# Replacements in a nanobody against mitochondrial aspartate aminotransferase

The target is mitochondrial aspartate aminotransferase, possibly a single domain of it: MADRIISMRQSLVQLLAKEGSQRDWSHIVNQIGMFCFSGLTPEQVDRLTQDYSIYLTRDGRISIAGLSSSNVHHLAHAMHQVTK

The starting nanobody, numbered sequentially like the target, is: QVQLQESGGGLVQAGGSLRLSCAASGSKFPILFMGWYRQAPGKQRELVAHSDIAGYTNYADSVKGRFTISRDNAKNTVYLQMNSLKPEDTAVYYCNALGEPRPLHIEEYWGQGTQVTVSS

This is the structural model for those sequences.
Amino acid sequence: MADRIISMRQSLVQLLAKEGSQRDWSHIVNQIGMFCFSGLTPEQVDRLTQDYSIYLTRDGRISIAGLSSSNVHHLAHAMHQVTK
Amino acid sequence: QVQLQESGGGLVQAGGSLRLSCAASGSKFPILFMGWYRQAPGKQRELVAHSDIAGYTNYADSVKGRFTISRDNAKNTVYLQMNSLKPEDTAVYYCNALGEPRPLHIEEYWGQGTQVTVSS
């Protein structure tokens, strides 16, 4: 379980780089726990909800527990789109 | 329908202690995160402490060393032990919880609040 959480954090950062993101996302792999502080603004979080049906907290926390191989590409794409 | 029930607030002299409790009921999914926020009159609500289901904790700088958050996952209950209380700690304390009924769909829940008053 912990290995899966670590793996998902690493995959998300790798996929953000693959999407072309030039932002520093290293905080995603440096955090621990079941949630990740993404660094997104409330406005960017609103765009994730409206345009991609991804629901974070307003302060930008992502549920790492909810990530899987079936949705991590969608999340990475959406995060890049709202931050580019 | 997740409901949060706070208890343990009250009036206490400076230097005293209180222990807050918050129990979550009605959830058909794990409550992944529980914590405490507070709001003093005329001020914005601020984070005090939080704990996730894996046991990781975080504290506001103003309470580090004085407050301790703990969690009983079997009861979906979070506790806040508040020691060395100061008049500045006077506020309504709100329980906060995060659930995830579907992947990547966080839902946030709030309690009604419990008053903590610290007299000098």

All structures and binding effects described here are computed predictions, not experimental observations.

## Ala54Lys + Glu108Tyr

Binder Ala54, in CDR2, rests against target Met34, while Glu108, in CDR3, grazes target Arg61. The predicted binding outlook for this mutant is strongly negative. It has no reliable pose, perhaps because both larger side chains crowd the interface, and the starting design remains the running best.

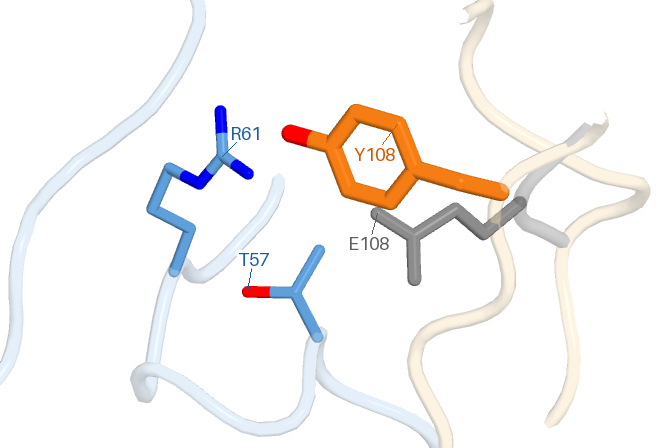
Glu108Tyr is overlaid on the earlier pose near target Thr57 and Arg61, with the old side chain gray, the new one orange and target residues blue. Dashes in these pictures mark polar contacts in a single prediction; some don't hold up in repeat predictions, and the text doesn't count them.

## Leu32Arg + Leu98Ala

Binder Leu32 (CDR1) and Leu98 (CDR3) both lie against target Phe35, and Leu98 also meets target Thr57. With these replacements applied, binding is expected to be greatly reduced. No dependable complex emerges; alanine probably leaves the aromatic ring poorly covered.

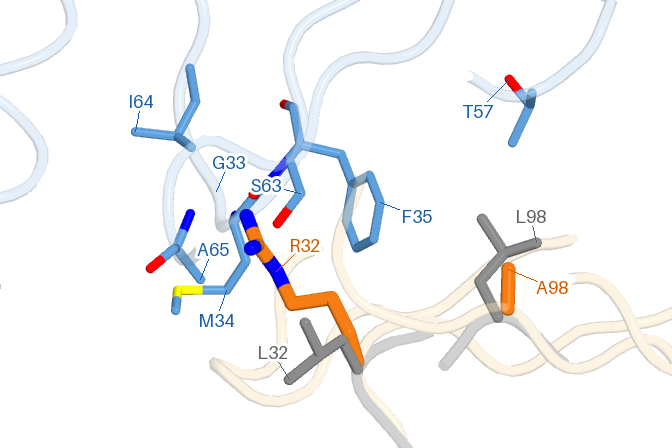
Leu32Arg + Leu98Ala is overlaid near target Met34, Phe35 and Thr57.

## Pro103Ser + Ile106Gln

In CDR3, Pro103 brushes target Gly66 and Asn71. Ile106 contacts target Phe35, Leu56, Thr57, Ile62 and Ser63, and pairs backbones with target Tyr55. With this pair, predicted binding weakens. The pose is uncertain, but a polar glutamine seems ill suited to such a largely hydrophobic site.

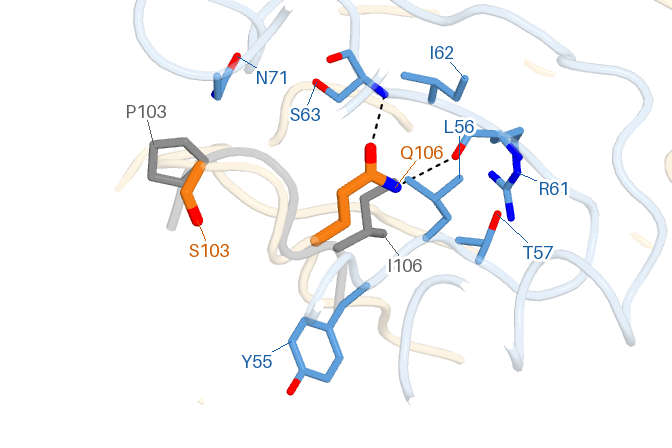
Pro103Ser + Ile106Gln is shown near target Tyr55, Leu56 and Asn71.

## Leu32Lys + Ile106Val

Here two neighbours of target Phe35, binder Leu32 and Ile106, are examined together. Predicted binding is enhanced by the change, and this mutant becomes the running best. Lys32 still lies on the ring, presumably through its hydrocarbon stem. Val106 keeps target Phe35, Leu56 and the Tyr55 backbone bond but gives up the other contacts, while binder Ile53 gains target Met34. The smaller valine may let the binder settle closer, though neither replacement is tested alone.

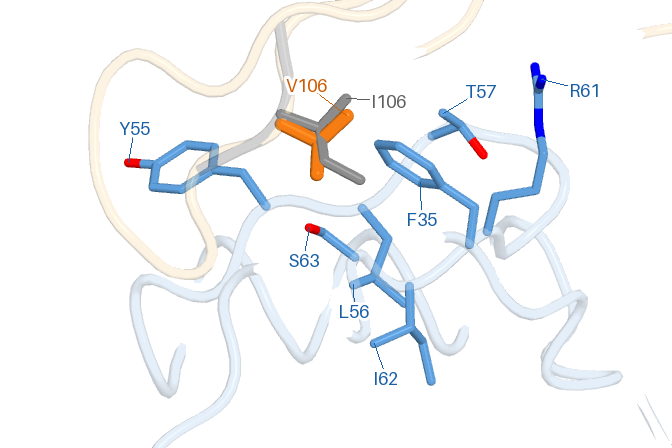
Ile106Val is shown near target Phe35, Tyr55 and Leu56.

## Asp52Asn + His105Tyr

Binder Asp52 (CDR2) touches target Met34 and hydrogen-bonds to its backbone; His105 (CDR3) leans on target Tyr55. The computed outlook for binding is sharply negative, with no trustworthy pose. Asparagine is a weaker acceptor than aspartate, which may matter, as may tyrosine's extra bulk.

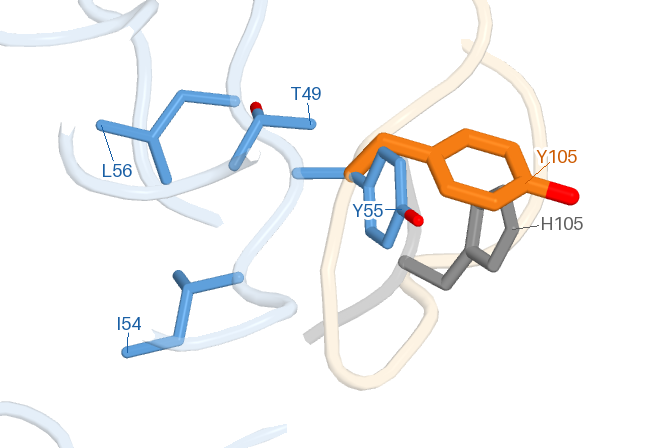
His105Tyr is overlaid near target Ile54 and Tyr55.

## Glu100Ser + Leu104His

In CDR3, Glu100 hydrogen-bonds to target Ser63. Leu104 pairs backbones with target Tyr55 and contacts target Leu67, Asn71 and Leu75. With both replacements applied, modelled binding is much reduced. The binder is not placed reliably; serine may be too short, and histidine too polar for the target leucines.

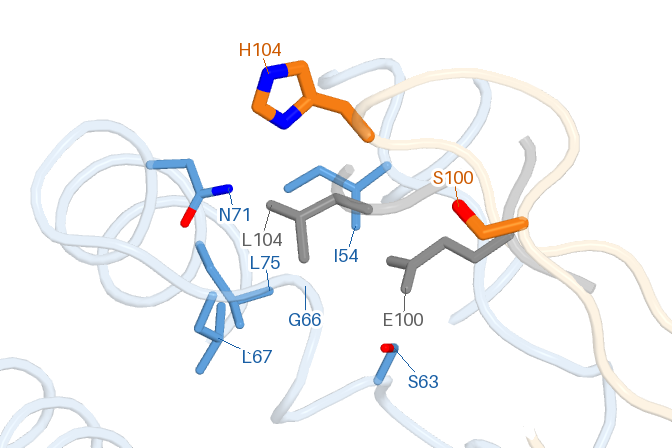
Glu100Ser + Leu104His is overlaid near target Ser63, Leu67 and Leu75.

## Asp52Thr + Glu108Asp

Binder Asp52 bonds to the backbone of target Met34. In the running best, Glu108 touches target Thr57 and forms a salt bridge with target Arg61, close to the like-charged target Asp59. With these changes, predicted binding weakens severely and the pose is unresolved. Threonine removes a carboxylate, while aspartate keeps one but may lack the reach.

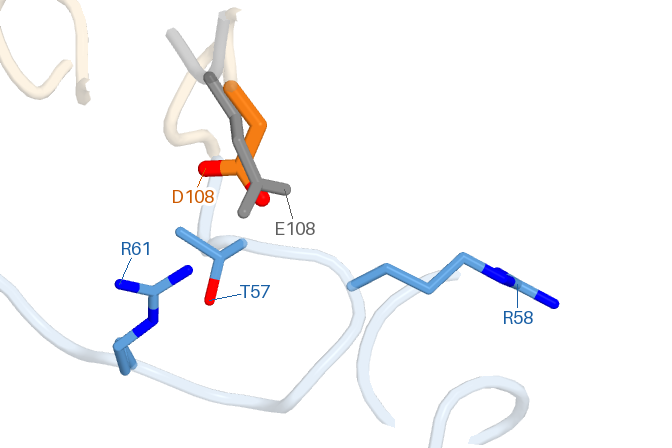
Glu108Asp is overlaid near target Thr57, Arg58 and Arg61.

## Tyr56Asn + Leu98His

This mutant alters binder Tyr56 (CDR2), which covers target Ile32 and Gly33, and Leu98, now against target Phe35, Thr57 and Arg61. Predicted binding is greatly diminished. No firm pose results, plausibly because both replacements sacrifice nonpolar surface.

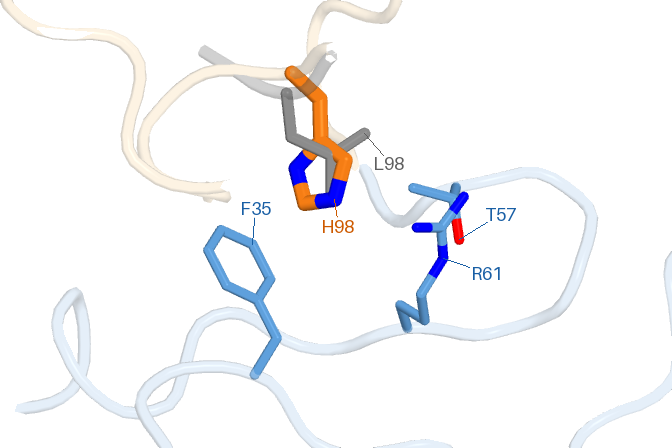
Leu98His is overlaid near target Phe35, Thr57 and Arg61.

## Asn96Val + Val106Ile

Binder Asn96, at the base of CDR3, hydrogen-bonds to target Arg61, while Val106 contacts target Phe35 and Leu56. The predicted outlook is strongly negative, without a credible complex. Isoleucine was accommodated in the starting design, so suspicion falls more on Val96, whose side chain cannot hydrogen-bond.

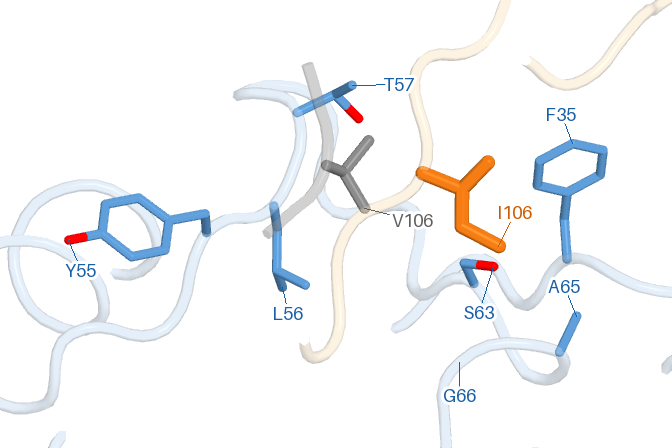
Val106Ile is shown near target Phe35, Tyr55 and Leu56.

## Lys32Arg + Asn96Thr

Binder Lys32 lies on target Phe35, and Asn96 bonds to target Arg61. With this pair applied, binding is expected to fall steeply. The pose is doubtful. Threonine may not reach the target arginine, and Arg32, which preserves the charge, may be the wrong shape.

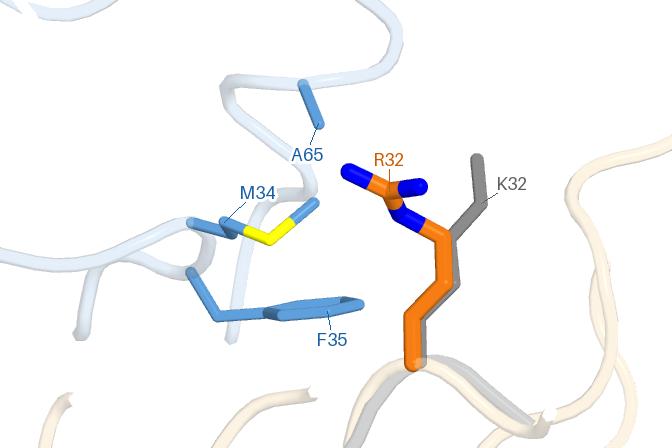
Lys32Arg is overlaid near target Met34 and Phe35.

## Ile53Pro + Leu98Val

Binder Ile53 (CDR2) contacts target Met34, and Leu98 spans target Phe35, Thr57 and Arg61. With these replacements, modelled binding weakens greatly, leaving no settled pose. Proline could distort CDR2, and valine, although hydrophobic, may be too short.

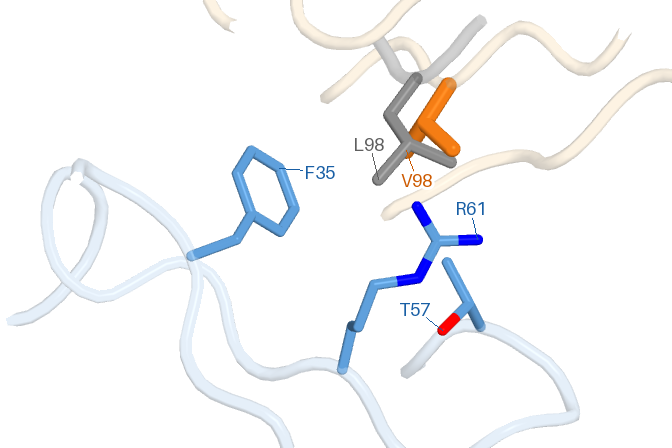
Leu98Val is shown near target Phe35, Thr57 and Arg61.

## Asn96Tyr + Pro103Ile

Examined here are binder Asn96, the partner of target Arg61, and Pro103, which skims target Gly66 and Asn71. Predicted binding is heavily diminished, and the placement is unreliable. Tyrosine may overfill the space, while losing proline could loosen CDR3.

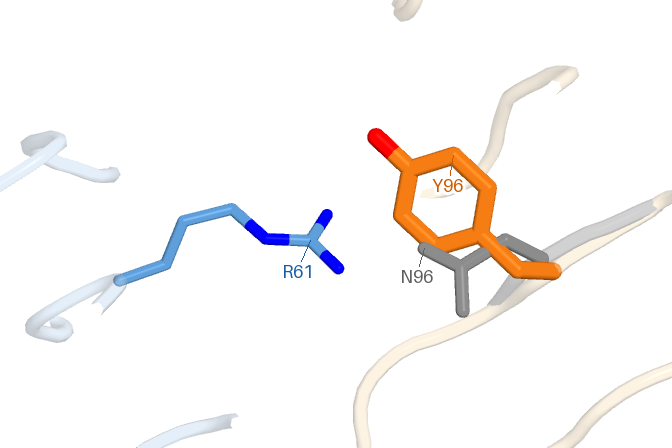
Asn96Tyr is overlaid near target Arg61.

## Ala54Pro + Leu104Tyr

Binder Ala54 meets target Met34, and Leu104 sits among target Leu67, Asn71 and Leu75. The computed outlook is decidedly negative. No convincing pose is found; proline may strain CDR2, and tyrosine may fit poorly where leucine sat.

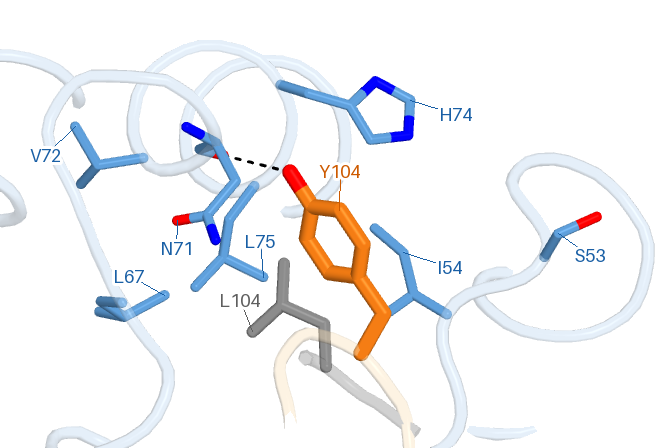
Leu104Tyr is shown near target Leu67, Asn71 and Leu75.

## Leu98Glu + Leu104Val

Binder Leu98 adjoins target Phe35 and Arg61, and Leu104 adjoins target Leu67 and Leu75. With both replaced, predicted binding is drastically reduced and the pose is indeterminate. Any attraction between glutamate and the target arginine apparently fails to repay the lost hydrophobic packing.

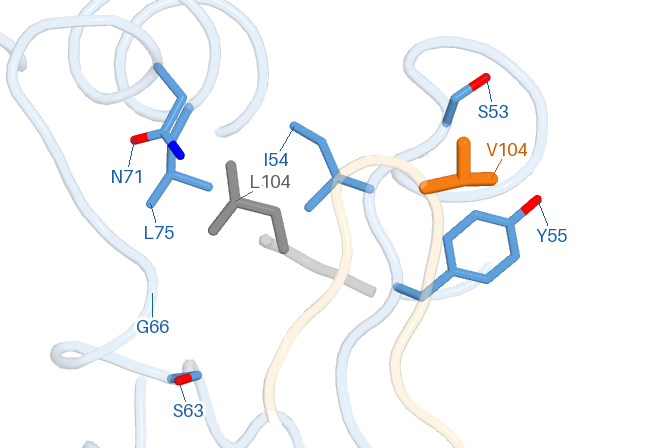
Leu104Val is overlaid near target Tyr55, Asn71 and Leu75.

## Phe33Glu + His50Arg

Binder Phe33 (CDR1) lies against target Phe35 and Arg61, while His50 (CDR2) only grazes target Phe37. With this pair, predicted binding improves greatly, giving a new running best.

Glu33 retains target Phe35 and forms a salt bridge with target Arg61. Arg50 rests on target Phe37 and hydrogen-bonds to the backbone of target Phe35. Binder Lys32, Tyr37 and Val106 also gain contacts with target Met34, Phe37 and Tyr55, respectively. Both long side chains probably help by combining packing with a well-matched polar interaction, but their shares cannot be separated.

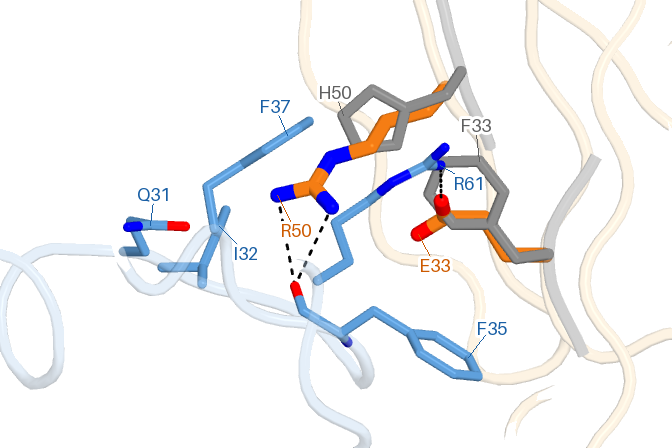
Phe33Glu + His50Arg is shown near target Phe35, Phe37 and Arg61.

## Asp52Leu + Leu98Gln

This mutant changes binder Asp52, bonded to the target Met34 backbone, and Leu98, beside target Phe35. Modelled binding is severely diminished, with no secure pose. Leucine cannot make the side-chain hydrogen bond, and glutamine probably suits the aromatic surface poorly.

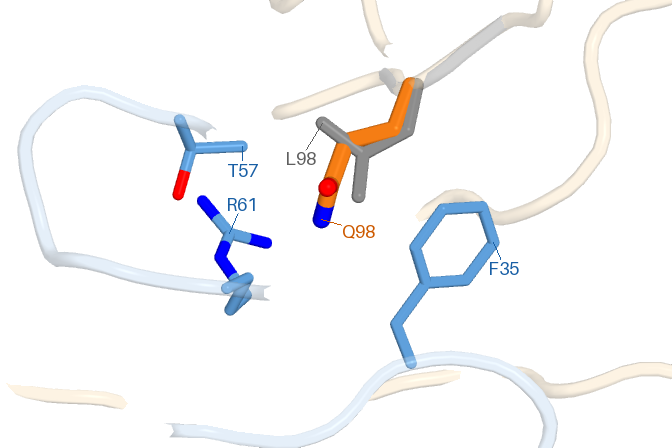
Leu98Gln is overlaid near target Phe35, Thr57 and Arg61.

## Ala54Gly + Pro103Ala

Binder Ala54 touches target Met34, and Pro103 lightly meets target Gly66 and Asn71. The predicted outlook is strongly negative, and the pose uncertain. Such modest contacts hardly explain the loss; added flexibility in both loops might.

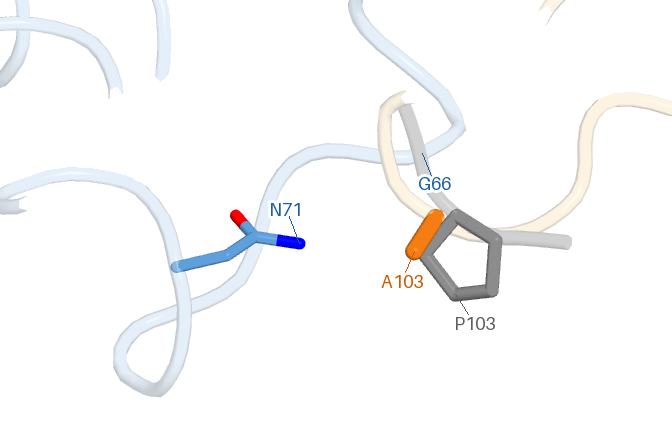
Pro103Ala is shown near target Gly66 and Asn71.

## Tyr56Leu + Leu104Val

Binder Tyr56 covers target Ile32 and Gly33, and Leu104 contacts target Leu67 and Asn71. With these replacements applied, binding is expected to be much reduced. No reliable arrangement emerges. Both new residues are hydrophobic but smaller, suggesting that size and shape also matter.

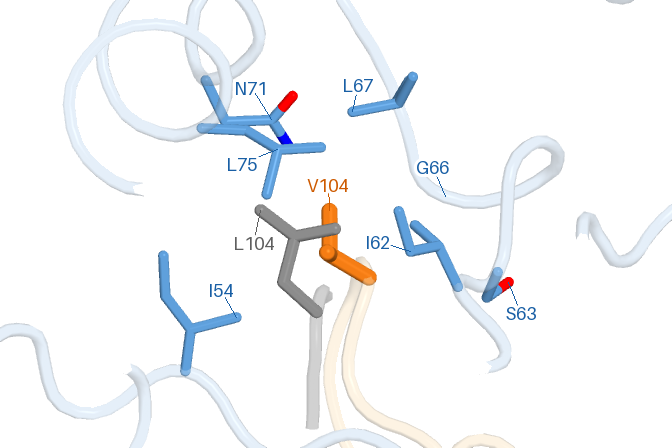
Leu104Val is shown near target Ile54, Leu67 and Asn71.

## Lys28Ile + Gly99Gln

Neither binder Lys28 (CDR1) nor Gly99 (CDR3) makes lasting contact with the target. With this pair, predicted binding improves, and the mutant becomes the running best. The new residues make no stable contact either. Binder His105 gains a hydrogen bond to the target Ser53 backbone, while Val106 loses its packing against target Tyr55. The effect may act through loop shape, but the contacts do not establish a cause.

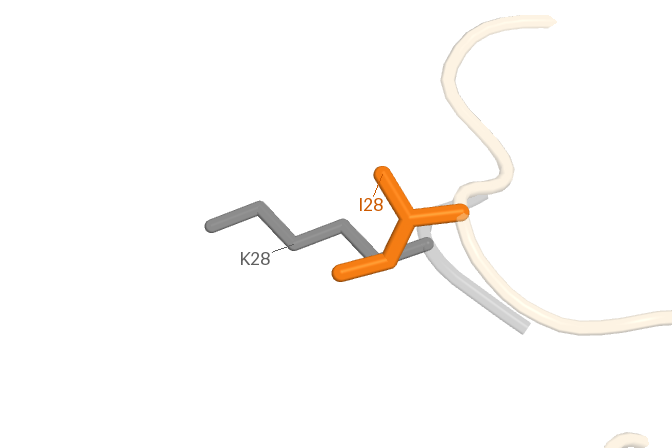
Lys28Ile is shown with no target residue close enough to be drawn.

## What the predictions favor

The best design overall carries Lys28Ile + Leu32Lys + Phe33Glu + His50Arg + Gly99Gln + Ile106Val. It has a confidently modelled interface and is predicted to bind far better than the starting design.

Its sequence is: QVQLQESGGGLVQAGGSLRLSCAASGSIFPIKEMGWYRQAPGKQRELVARSDIAGYTNYADSVKGRFTISRDNAKNTVYLQMNSLKPEDTAVYYCNALQEPRPLHVEEYWGQGTQVTVSS

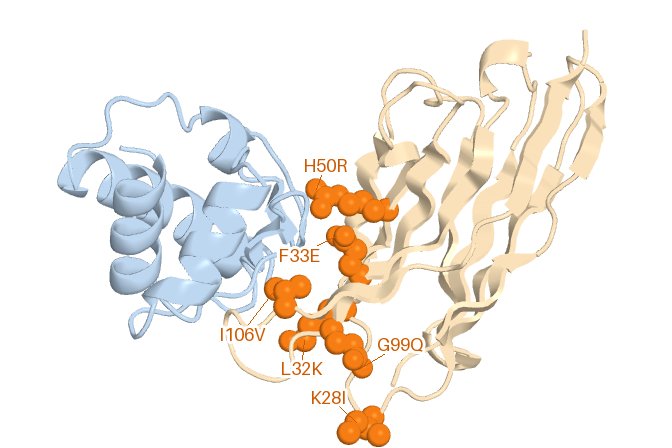
The final complex is shown with the target pale blue, the binder pale orange and the side chains that differ from the start as orange spheres.

Because every mutant pairs two replacements, preferences at single positions are inferences. Around target Phe35, the predictions favor nonpolar packing from binder Leu98, Val106 and the stems of Lys32 and Glu33. Target Arg61 calls for acidic or hydrogen-bonding partners, supplied by binder Glu33, Asn96 and framework Tyr37. Target Phe37 is covered by binder Arg50 and framework Leu47.

The exposed target backbone also needs partners: binder Asp52 at Met34, Arg50 at Phe35, Glu108 at Arg58, His105 at Ser53, and the main chain of Leu104 and Val106 at Tyr55. Beyond these, the predictions favor a small binder Ala54 beside target Met34, an aromatic Tyr56 over target Ile32 and Gly33, Leu104 against target Leu67, and Glu100 reaching target Ser63.

They disfavor shortening binder Leu98 or making it polar, replacing Asp52, Asn96, Pro103 or Leu104, and putting proline at 53 or 54. Even conservative replacements appear in mutants with large predicted losses, so this target seems to select for length and shape as well as chemical class.